# Mutating a nanobody against a DUF305 protein

The target is a DUF305 domain-containing protein from Gemmatimonadota.

Target sequence: MQTIRRIVAVATVAAAVLWPPRAIGAQDHPQHTMSHQGMPELRPIPDGALQTAADVQFMQGMIAHHGQAIHMSRLADQRGGDARLIRFAKKIDQSQISEIVLMQGWLHDHGQVVPDTAAYHTIMMTGMLTRDELAELATVRGAVFDRRFLRLMIRHHEGAIQMVADLLATPGAAQDVDVDVLANEIELVQSAEIDLMRQMLANLEGAK

Starting nanobody, numbered sequentially along its chain: EVQLVESGGGLVQAGGSLRLSCVASGIIIEDDNMAWYRQPPGNERDWVATIEGDKTVYADSVKGRFTVSRDNAKNTLYLQMNSLEPEDTATYYCWDQEYDIWGQGTLVTVSS

The two are predicted to dock like this:
């Protein structure tokens, strides 16, 4: 009886290892294990508060995540080749600055450390570019820049969506309505932007 | 026809040095944005270094050990590789961004 259950448990573990195929071919698996690298120390949260440590870490990590997307998007003005991509990157810049201001305000109001837009130098979250990837992106231009930007920004956006999924799956997290609304809005907007970026990438690759 | 040809690869012991050359024909490389990439065995191609005008940029893993330079009179791009490590073992490629052309590569093997 115990032997049959252990065989099933081993098969379950093996199936789980084989089941995440979307992460095996990418660095999502190692990045997932490093999703809280470089985070500020948590300041005390009052007893009975709705916000949790997960909410604070989400806000702080997402500011860094957005800050890198803004940096990437600003390269497109000087390096981009396709006018549609350059306009899209400007939209990312403007919308993600607005979301950063909201997250910074929330952290300030809850007595937590408030990262700035340069926090991506120290805080690393799922889907973010390494220092080498970011440096390389800054050295290319034209059609090469456009394709590289789209592939990297899609991965970057997928990381943000995973951060939202992880937050919403954490017991007790996102009970604060501002956190819940913002997290769901980030997921909705960035999912739509991924679809658009995939369409632009396909068009650029097909325009040979 | 336009061609980039890399040379100077080979077998070297850890701690050693090599200088790679990339000779261009059919184009003038002066002022071109050019780069070195490497492909370790069984891995994807990694960025190594870029030269754009007088500005040079390096991947973290090679910074301080590798130097990219250009000799306009010889129409040649160089990669000076010092303090080589086994992890530097790869096929090294020259790339000219302006023409979007690659060389065929030169193999560098760094033994322990």
């Amino acid at each position: 009886m115990q032997t049959i259950r252990r065989i099933v448990a081993v098969a379950t573990v093996a199936a789980a290892v084989l089941w995440p195929p979307r992460a095996i071919g990418a660095q999502d698996h190692p990045q997932h294990t490093m999703s809280h690298q470089g985070m500020p120390e948590l300041r005390p949260i009052p007893d009975g508060a709705l916000q949790t440590a997960a909410d604070v870490q989400f806000m702080q990590g997402m500011i860094a995540h957005h800050g890198q997307a803004i940096h990437m998007s600003r390269l497109a003005d000087q390096r981009g080749g396709d006018a549609r991509l350059i306009r899209f990157a400007k939209k990312i810049d403007q919308s993600q600055i607005s979301e950063i201001v909201l997250m910074q305000g929330w952290l300030h109001d809850h007595g937590q450390v408030v990262p700035d837009t340069a926090a991506y130098h120290t805080i690393m979250m799922t889907g973010m570019l390494t220092r080498d990837e970011l440096a390389e992106l800054a050295t290319v231009r034209g059609a090469v820049f456009d394709r590289r930007f789209l592939r990297l920004m899609i991965r970057h956006h997928e990381g943000a969506i995973q951060m939202v999924a992880d937050l919403l799956a954490t017991p007790g997290a996102a009970q604060d309505v501002d956190v819940d609304v913002l997290a769901n809005e980030i997921e909705l907007v960035q999912s739509a932007e991924i679809d658009l970026m995939r369409q632009m990438l396909a068009n650029l690759e097909g325009a040979k | 026809e336009v061609q980039l040809v890399e040379s100077g690869g080979g077998l070297v012991q850890a701690g050693g040095s090599l200088r790679l050359s990339c000779v261009a024909s059919g184009i003038i490389i002066e002022d071109d944005n050019m780069a070195w990439y490497r492909q370790p065995p069984g891995n994807e191609r990694d960025w190594v270094a870029t030269i754009e005008g007088d500005k040079t940029v390096y991947a973290d893993s090679v910074k301080g050990r590798f130097t990219v330079s250009r000799d306009n009179a010889k129409n040649t791009l160089y990669l000076q590789m010092n303090s080589l490590e086994p992890e530097d073992t790869a096929t090294y490629y020259c790339w000219d961004q302006e023409y979007d052309i690659w060389g065929q590569g030169t193999l560098v093997t760094v033994s322990s």

Every structure and outcome here is computed by a predictive model, and no binding has been measured.

## Serine in place of Glu52

Q: What is your call on serine in place of Glu52 in the binder's CDR2: keep, cut or indifferent?

A: Cut; predicted binding worsens. Glu52 forms salt bridges with the target's Arg79 and Arg141, whereas the short, neutral serine finds no lasting partner. The binder also shifts, losing Asn33's hydrogen bond to the target's Thr139 backbone and Glu98's salt bridge to Arg141. The glutamate probably helps position these other contacts.

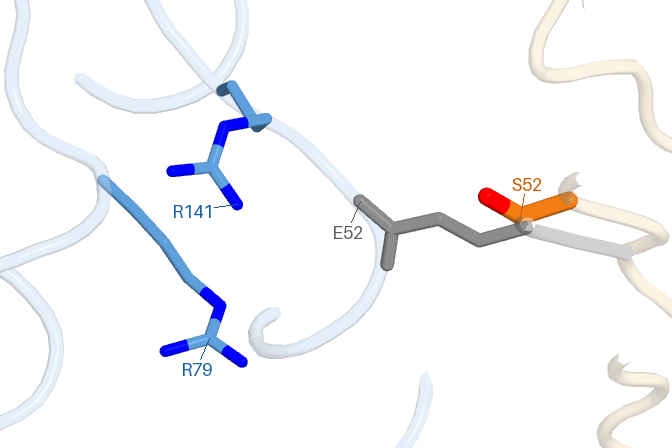
Serine (orange) in place of Glu52 (gray), with the target's Arg79 and Arg141 in blue. These views use one predicted model apiece and draw its polar contacts as dashes; some don't hold up in repeat predictions, and the text doesn't count them.

## Isoleucine in place of Val57, aspartate in place of Gln97

Q: Do isoleucine in place of Val57 in CDR2 and aspartate in place of Gln97 in CDR3 improve binding?

A: No, predicted binding is far worse, and the model cannot place the binder reliably. In the parent sequence, Val57 rests on the target's Thr139, while Gln97 lies against the target's Val140 and hydrogen-bonds to its Arg141 backbone. Aspartate is shorter, charged and lacks an amide donor, so it may suit this spot poorly, though either mutation could be responsible.

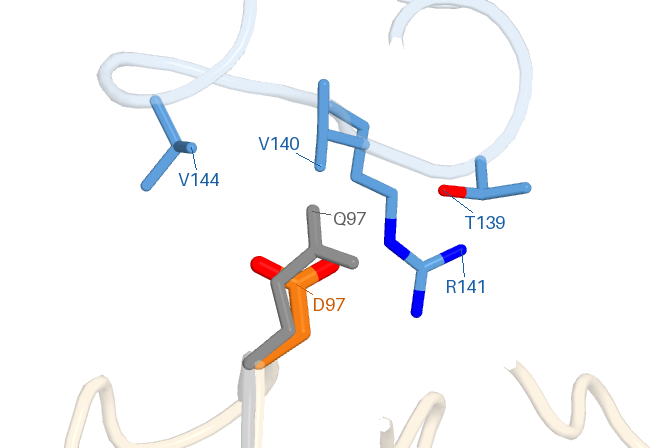
Aspartate in place of Gln97, overlaid on the earlier pose beside the target's Val140 and Arg141.

## Glutamine in place of Asn33, isoleucine in place of Val57

Q: With glutamine in place of Asn33 in CDR1 and isoleucine in place of Val57, where does the variant land relative to the parent sequence?

A: Below it in predicted binding. Gln33 keeps the hydrogen bond to the target's Thr139 backbone and adds one to its Arg141, but Ile57 only grazes the target's Ala135 and Thr139. The binder shifts, breaking the salt bridges from Glu52 to target Arg79 and from Glu98 to Arg141. Those losses may outweigh the added bond.

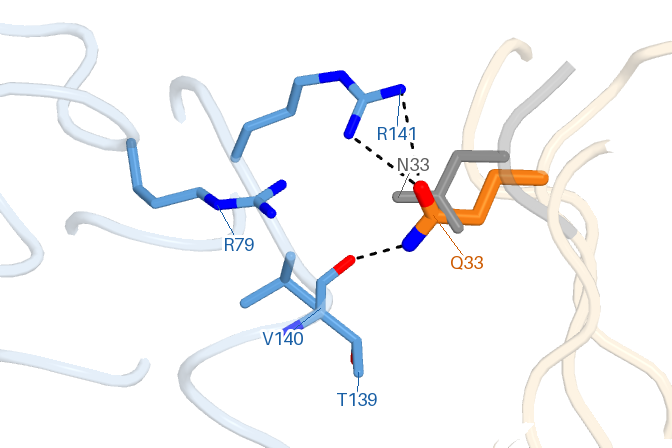
Glutamine in place of Asn33, with the target's Arg79, Thr139 and Arg141.

## Aspartate in place of both Gln97 and Glu98

Q: What is aspartate in place of both Gln97 and Glu98 in CDR3 likely to do to binding?

A: It is predicted to diminish it sharply, and no dependable complex emerges. Both side chains get shorter, which could cost Gln97's hydrogen bond to the target's Arg141 backbone and Glu98's salt bridge to that arginine. Keeping a charge does not guarantee keeping its reach.

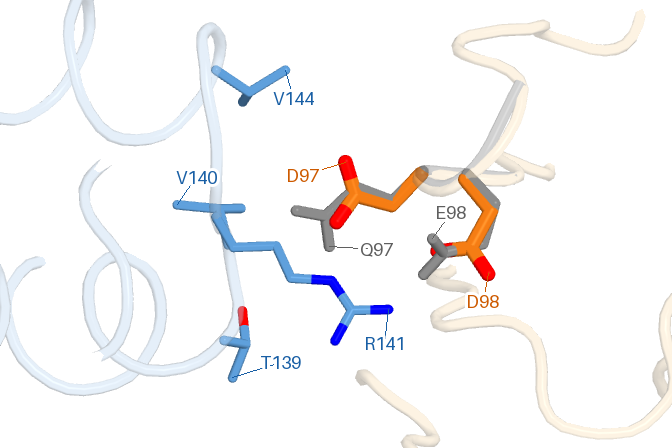
Aspartates in place of Gln97 and Glu98, overlaid on the earlier pose near the target's Val140 and Arg141.

## Leucine in place of Val57, glutamine in place of Asp100

Q: Keep, cut or indifferent: leucine in place of Val57, with glutamine in place of Asp100 in CDR3?

A: Cut; computed binding is much worse, and the binder's position becomes uncertain. Leucine may fit less well than valine against the target's Thr139. Asp100 only brushes the target's Arg147, but neutralizing it could remove a longer-range attraction. The two effects cannot be separated here.

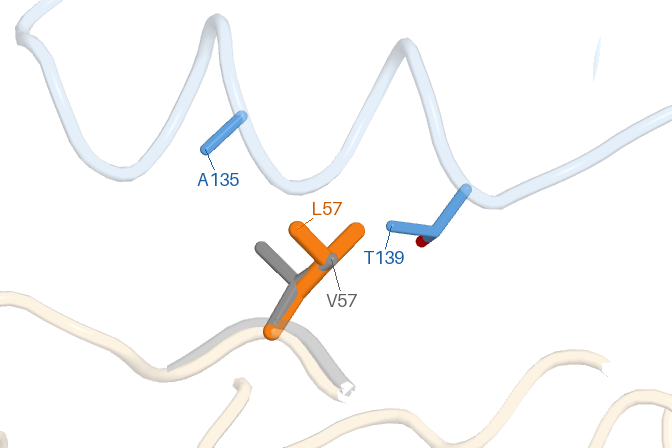
Leucine in place of Val57, overlaid on the earlier pose by the target's Ala135 and Thr139.

## Valine in place of Asn33, arginine in place of Ala59

Q: Does the binder do better with valine in place of Asn33 and, in CDR2, arginine in place of Ala59?

A: Yes, predicted binding rises, and this variant becomes the parent sequence. Ala59 hardly reaches the target's Asp132, while Arg59 lies against it and forms a salt bridge. The binder's Asp60 also stops pressing on that like-charged aspartate. Val33 gives up the backbone hydrogen bond and only skims the target's Thr139 and Arg141. Better charge pairing is a plausible explanation, although the mutations arrive together.

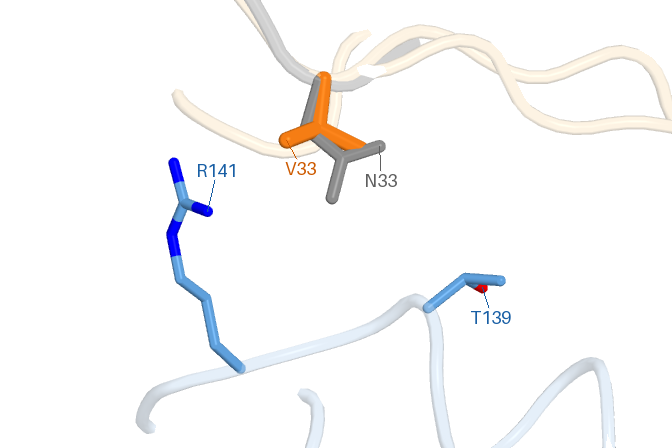
Valine in place of Asn33 near the target's Thr139 and Arg141, with the earlier binder overlaid on the new pose.

## Asparagine in place of both Ile28 and Tyr99

Q: Where does asparagine in place of both Ile28 in CDR1 and Tyr99 in CDR3 put the variant relative to the parent sequence?

A: Above it in the prediction, so both mutations carry forward. Neither position holds a stable contact with the target before or after. The binder shifts on the target, but the contacts do not explain the gain.

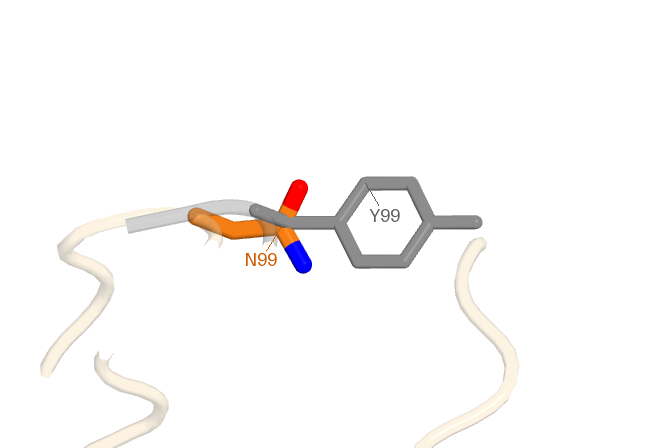
Asparagine in place of Tyr99, with no target residue near enough to draw.

## Glutamate in place of Val57, tryptophan in place of Arg59

Q: What would you expect from glutamate in place of Val57 and tryptophan in place of Arg59?

A: Much weaker predicted binding, with no trustworthy arrangement of the two proteins. Tryptophan cannot replace arginine's salt bridge to the target's Asp132, and glutamate puts a charge where valine sits against the target's Thr139. Together they make CDR2 more negative near an acidic part of the target, which may explain the drop.

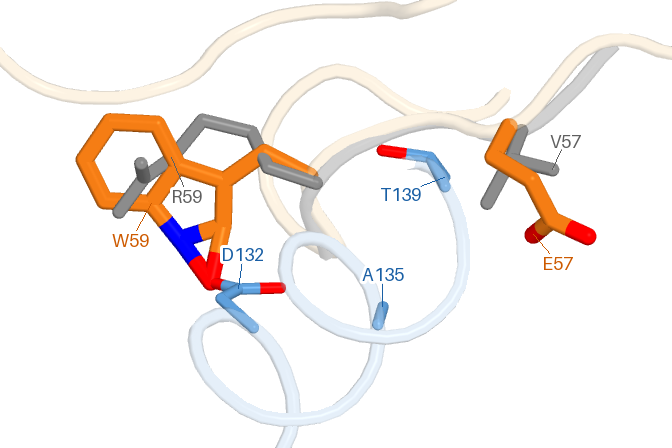
Glutamate in place of Val57 and tryptophan in place of Arg59, with the target's Asp132, Ala135 and Thr139.

## Leucine in place of Val57, aspartate in place of Gln97

Q: What is your call on leucine in place of Val57 with aspartate in place of Gln97?

A: Cut; modelled binding falls steeply, and the binder has no clear placement. In this parent sequence, Gln97 hydrogen-bonds to the target's backbone at Thr139 and Arg141 and leans on its Val140, while Val57 still meets Thr139. Aspartate may disrupt those bonds, and leucine may crowd the threonine. Each has appeared in another losing pair, but neither is tested alone.

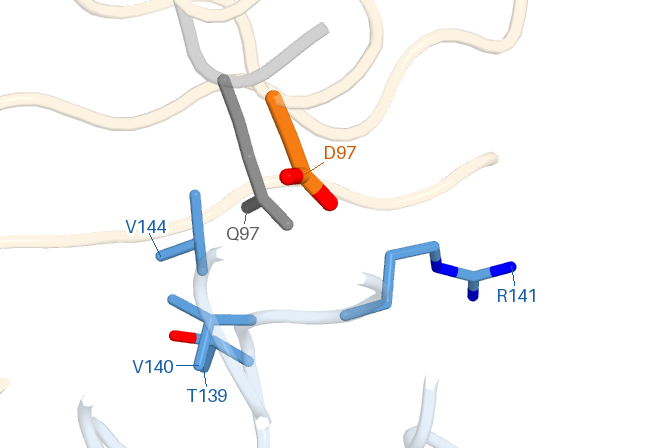
Aspartate in place of Gln97, with the target's Thr139, Val140 and Arg141.

## Valine in place of Thr50, lysine in place of Glu98

Q: Do valine in place of Thr50 in CDR2 and lysine in place of Glu98 strengthen binding?

A: No, it is predicted to be far weaker, and the complex is left unresolved. Lysine puts a positive charge where Glu98 pairs with the target's Arg141, so repulsion is a reasonable suspect. Valine keeps the shape of Thr50, which sits against the target's Thr139, but the missing hydroxyl could also matter.

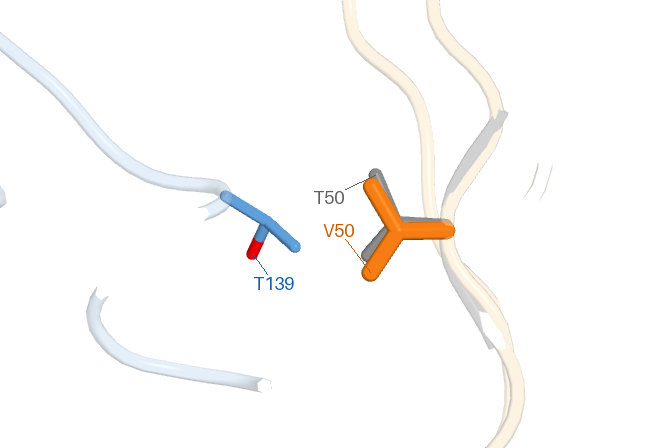
Valine in place of Thr50, overlaid on the earlier pose beside the target's Thr139.

## Proline in place of Thr50

Q: Where does proline in place of Thr50 land relative to the parent sequence?

A: Far below it in computed binding, with no convincing fit to the target. Proline replaces the side chain that meets the target's Thr139, and it also restricts the binder's backbone and removes an amide hydrogen. It may therefore distort the strand that supports CDR2.

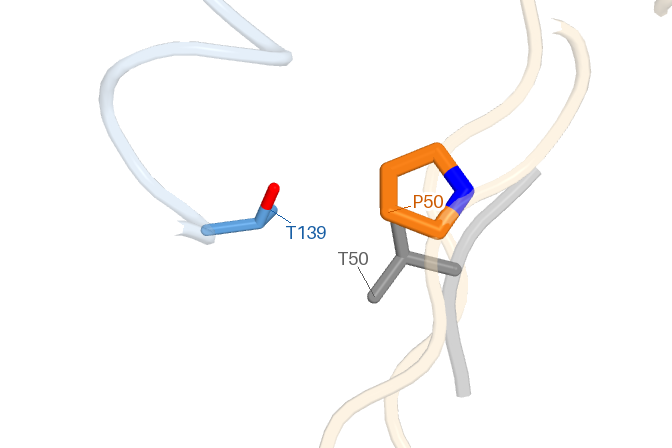
Proline in place of Thr50, with the target's Thr139.

## Asparagine in place of Gln97

Q: What is asparagine in place of Gln97 likely to do to binding?

A: Enhance it, the model predicts, and this variant becomes the parent sequence. Asn97 keeps the hydrogen bond to the target's Arg141 backbone but gives up glutamine's contacts with its Thr139 and Val140. The binder resettles: its Asp31 backbone now hydrogen-bonds to Arg141, its Val33 rests against that arginine, and its Thr50 hydrogen-bonds to Thr139. The shorter neutral amide seems to let CDR1 and CDR2 sit better. Aspartate has similar length yet appears only in losing pairs, hinting that the amide matters too.

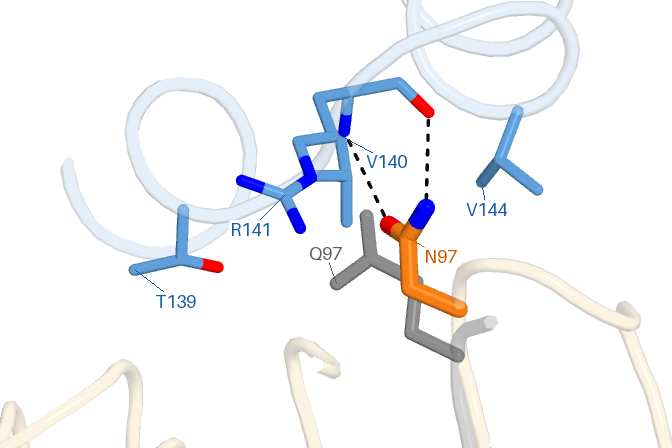
Asparagine in place of Gln97, with the target's Thr139, Val140 and Arg141.

## Alanine in place of Arg59, glutamine in place of Asn97

Q: Keep, cut or indifferent: alanine in place of Arg59 and glutamine in place of Asn97?

A: Cut; predicted binding worsens greatly. Ala59 loses the salt bridge to the target's Asp132 and scarcely meets it. Gln97 regains its old contacts, while the binder loses those just gained by Asp31, Val33 and Thr50. The result fits a role for both Arg59 and Asn97 without dividing the loss between them.

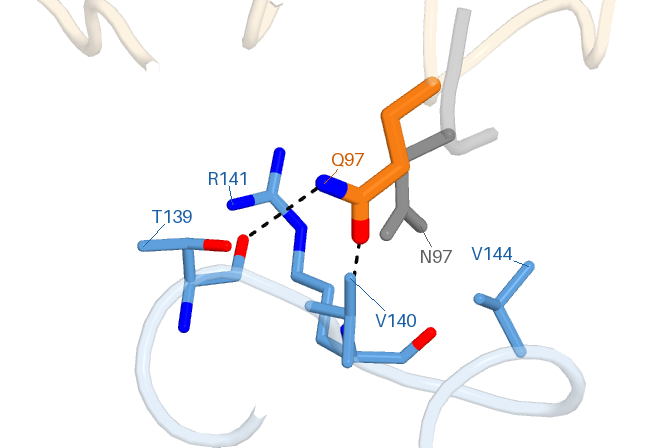
Glutamine in place of Asn97, with the target's Thr139, Val140 and Arg141.

## Tyrosine in place of Glu52, phenylalanine in place of Val57

Q: Does binding improve with tyrosine in place of Glu52 and phenylalanine in place of Val57?

A: No, it is expected to be far worse, and the model is unsure where the binder sits. Tyrosine, like serine, lacks the charge for salt bridges to the target's Arg79 and Arg141. Phenylalanine may also be too bulky for valine's place against the target's Thr139.

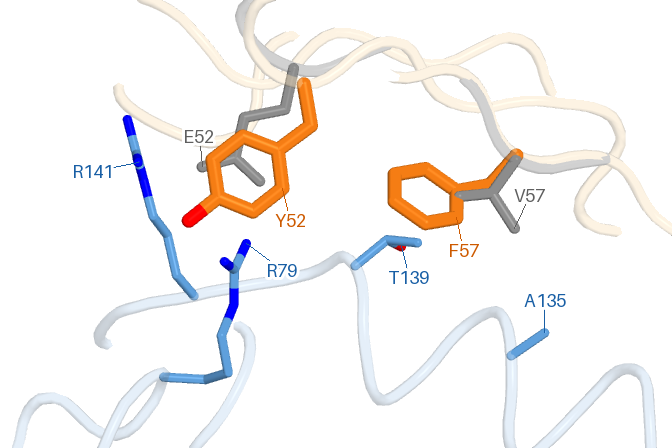
Tyrosine in place of Glu52 and phenylalanine in place of Val57, overlaid on the earlier pose with the target's Arg79, Thr139 and Arg141.

## Tyrosine in place of Asp100

Q: Where does tyrosine in place of Asp100 land relative to the parent sequence?

A: Far below it in predicted binding. In the parent sequence, Asp100 lies against the target's Val144 and forms a salt bridge with its Arg147. The variant docks differently: Tyr100 touches the target's Lys91, Ser95, Val189 and Glu193, hydrogen-bonding to Glu193 and the Lys91 backbone. These new contacts apparently do not compensate for leaving the earlier arrangement.

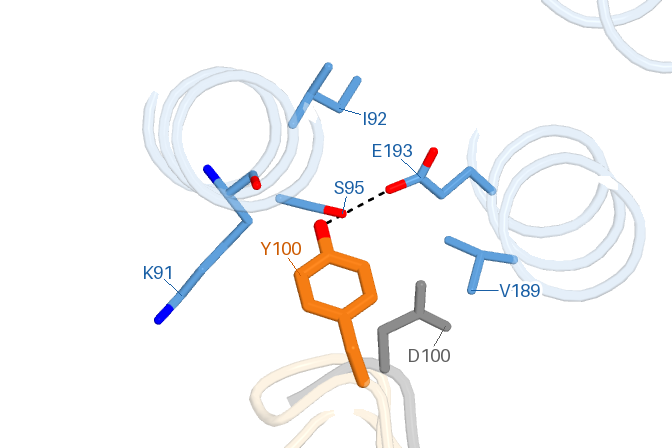
Tyrosine in place of Asp100 near the target's Lys91, Ser95, Val189 and Glu193, with the earlier binder overlaid on the new pose.

## The best design and what the target wants

The best design carries Asn28, Val33, Arg59, Asn97 and Asn99. It is predicted to bind far better than the starting nanobody, through a confidently modelled interface.

Final sequence: EVQLVESGGGLVQAGGSLRLSCVASGINIEDDVMAWYRQPPGNERDWVATIEGDKTVYRDSVKGRFTVSRDNAKNTLYLQMNSLEPEDTATYYCWDNENDIWGQGTLVTVSS

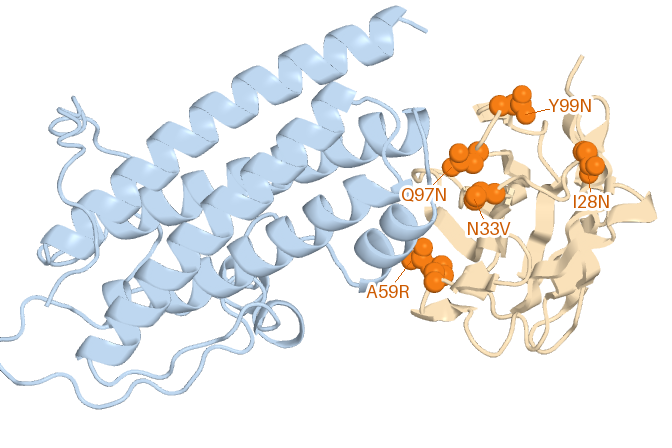
The whole final complex, with the target pale blue, the binder pale orange and the mutated side chains as orange spheres.

The predictions favor a binder that matches the target's charges. Acidic binder residues meet the target's arginines: Glu52 pairs with Arg79 and Arg141, Glu98 with Arg141, Asp100 with Arg147, and Asp60 with Arg131. The binder's positive Arg59 answers the target's Asp132.

Around the target's Thr139 to Arg141, the predictions favor compact binder side chains: valine at 33 and 57, threonine with its hydroxyl at 50, and a short neutral amide at 97. Binder aromatics, never varied here, complete the surface, with Tyr37 on target Glu136, Trp47 on target Ala135 and Glu136, and Trp95 on target Val140 and Val144.

Single mutations argue against serine at 52, proline at 50 and tyrosine at 100. With less certainty, because the mutations come in pairs, the predictions also disfavor larger side chains at 57, aspartate at 97, a shorter or positive residue at 98, and losing arginine at 59.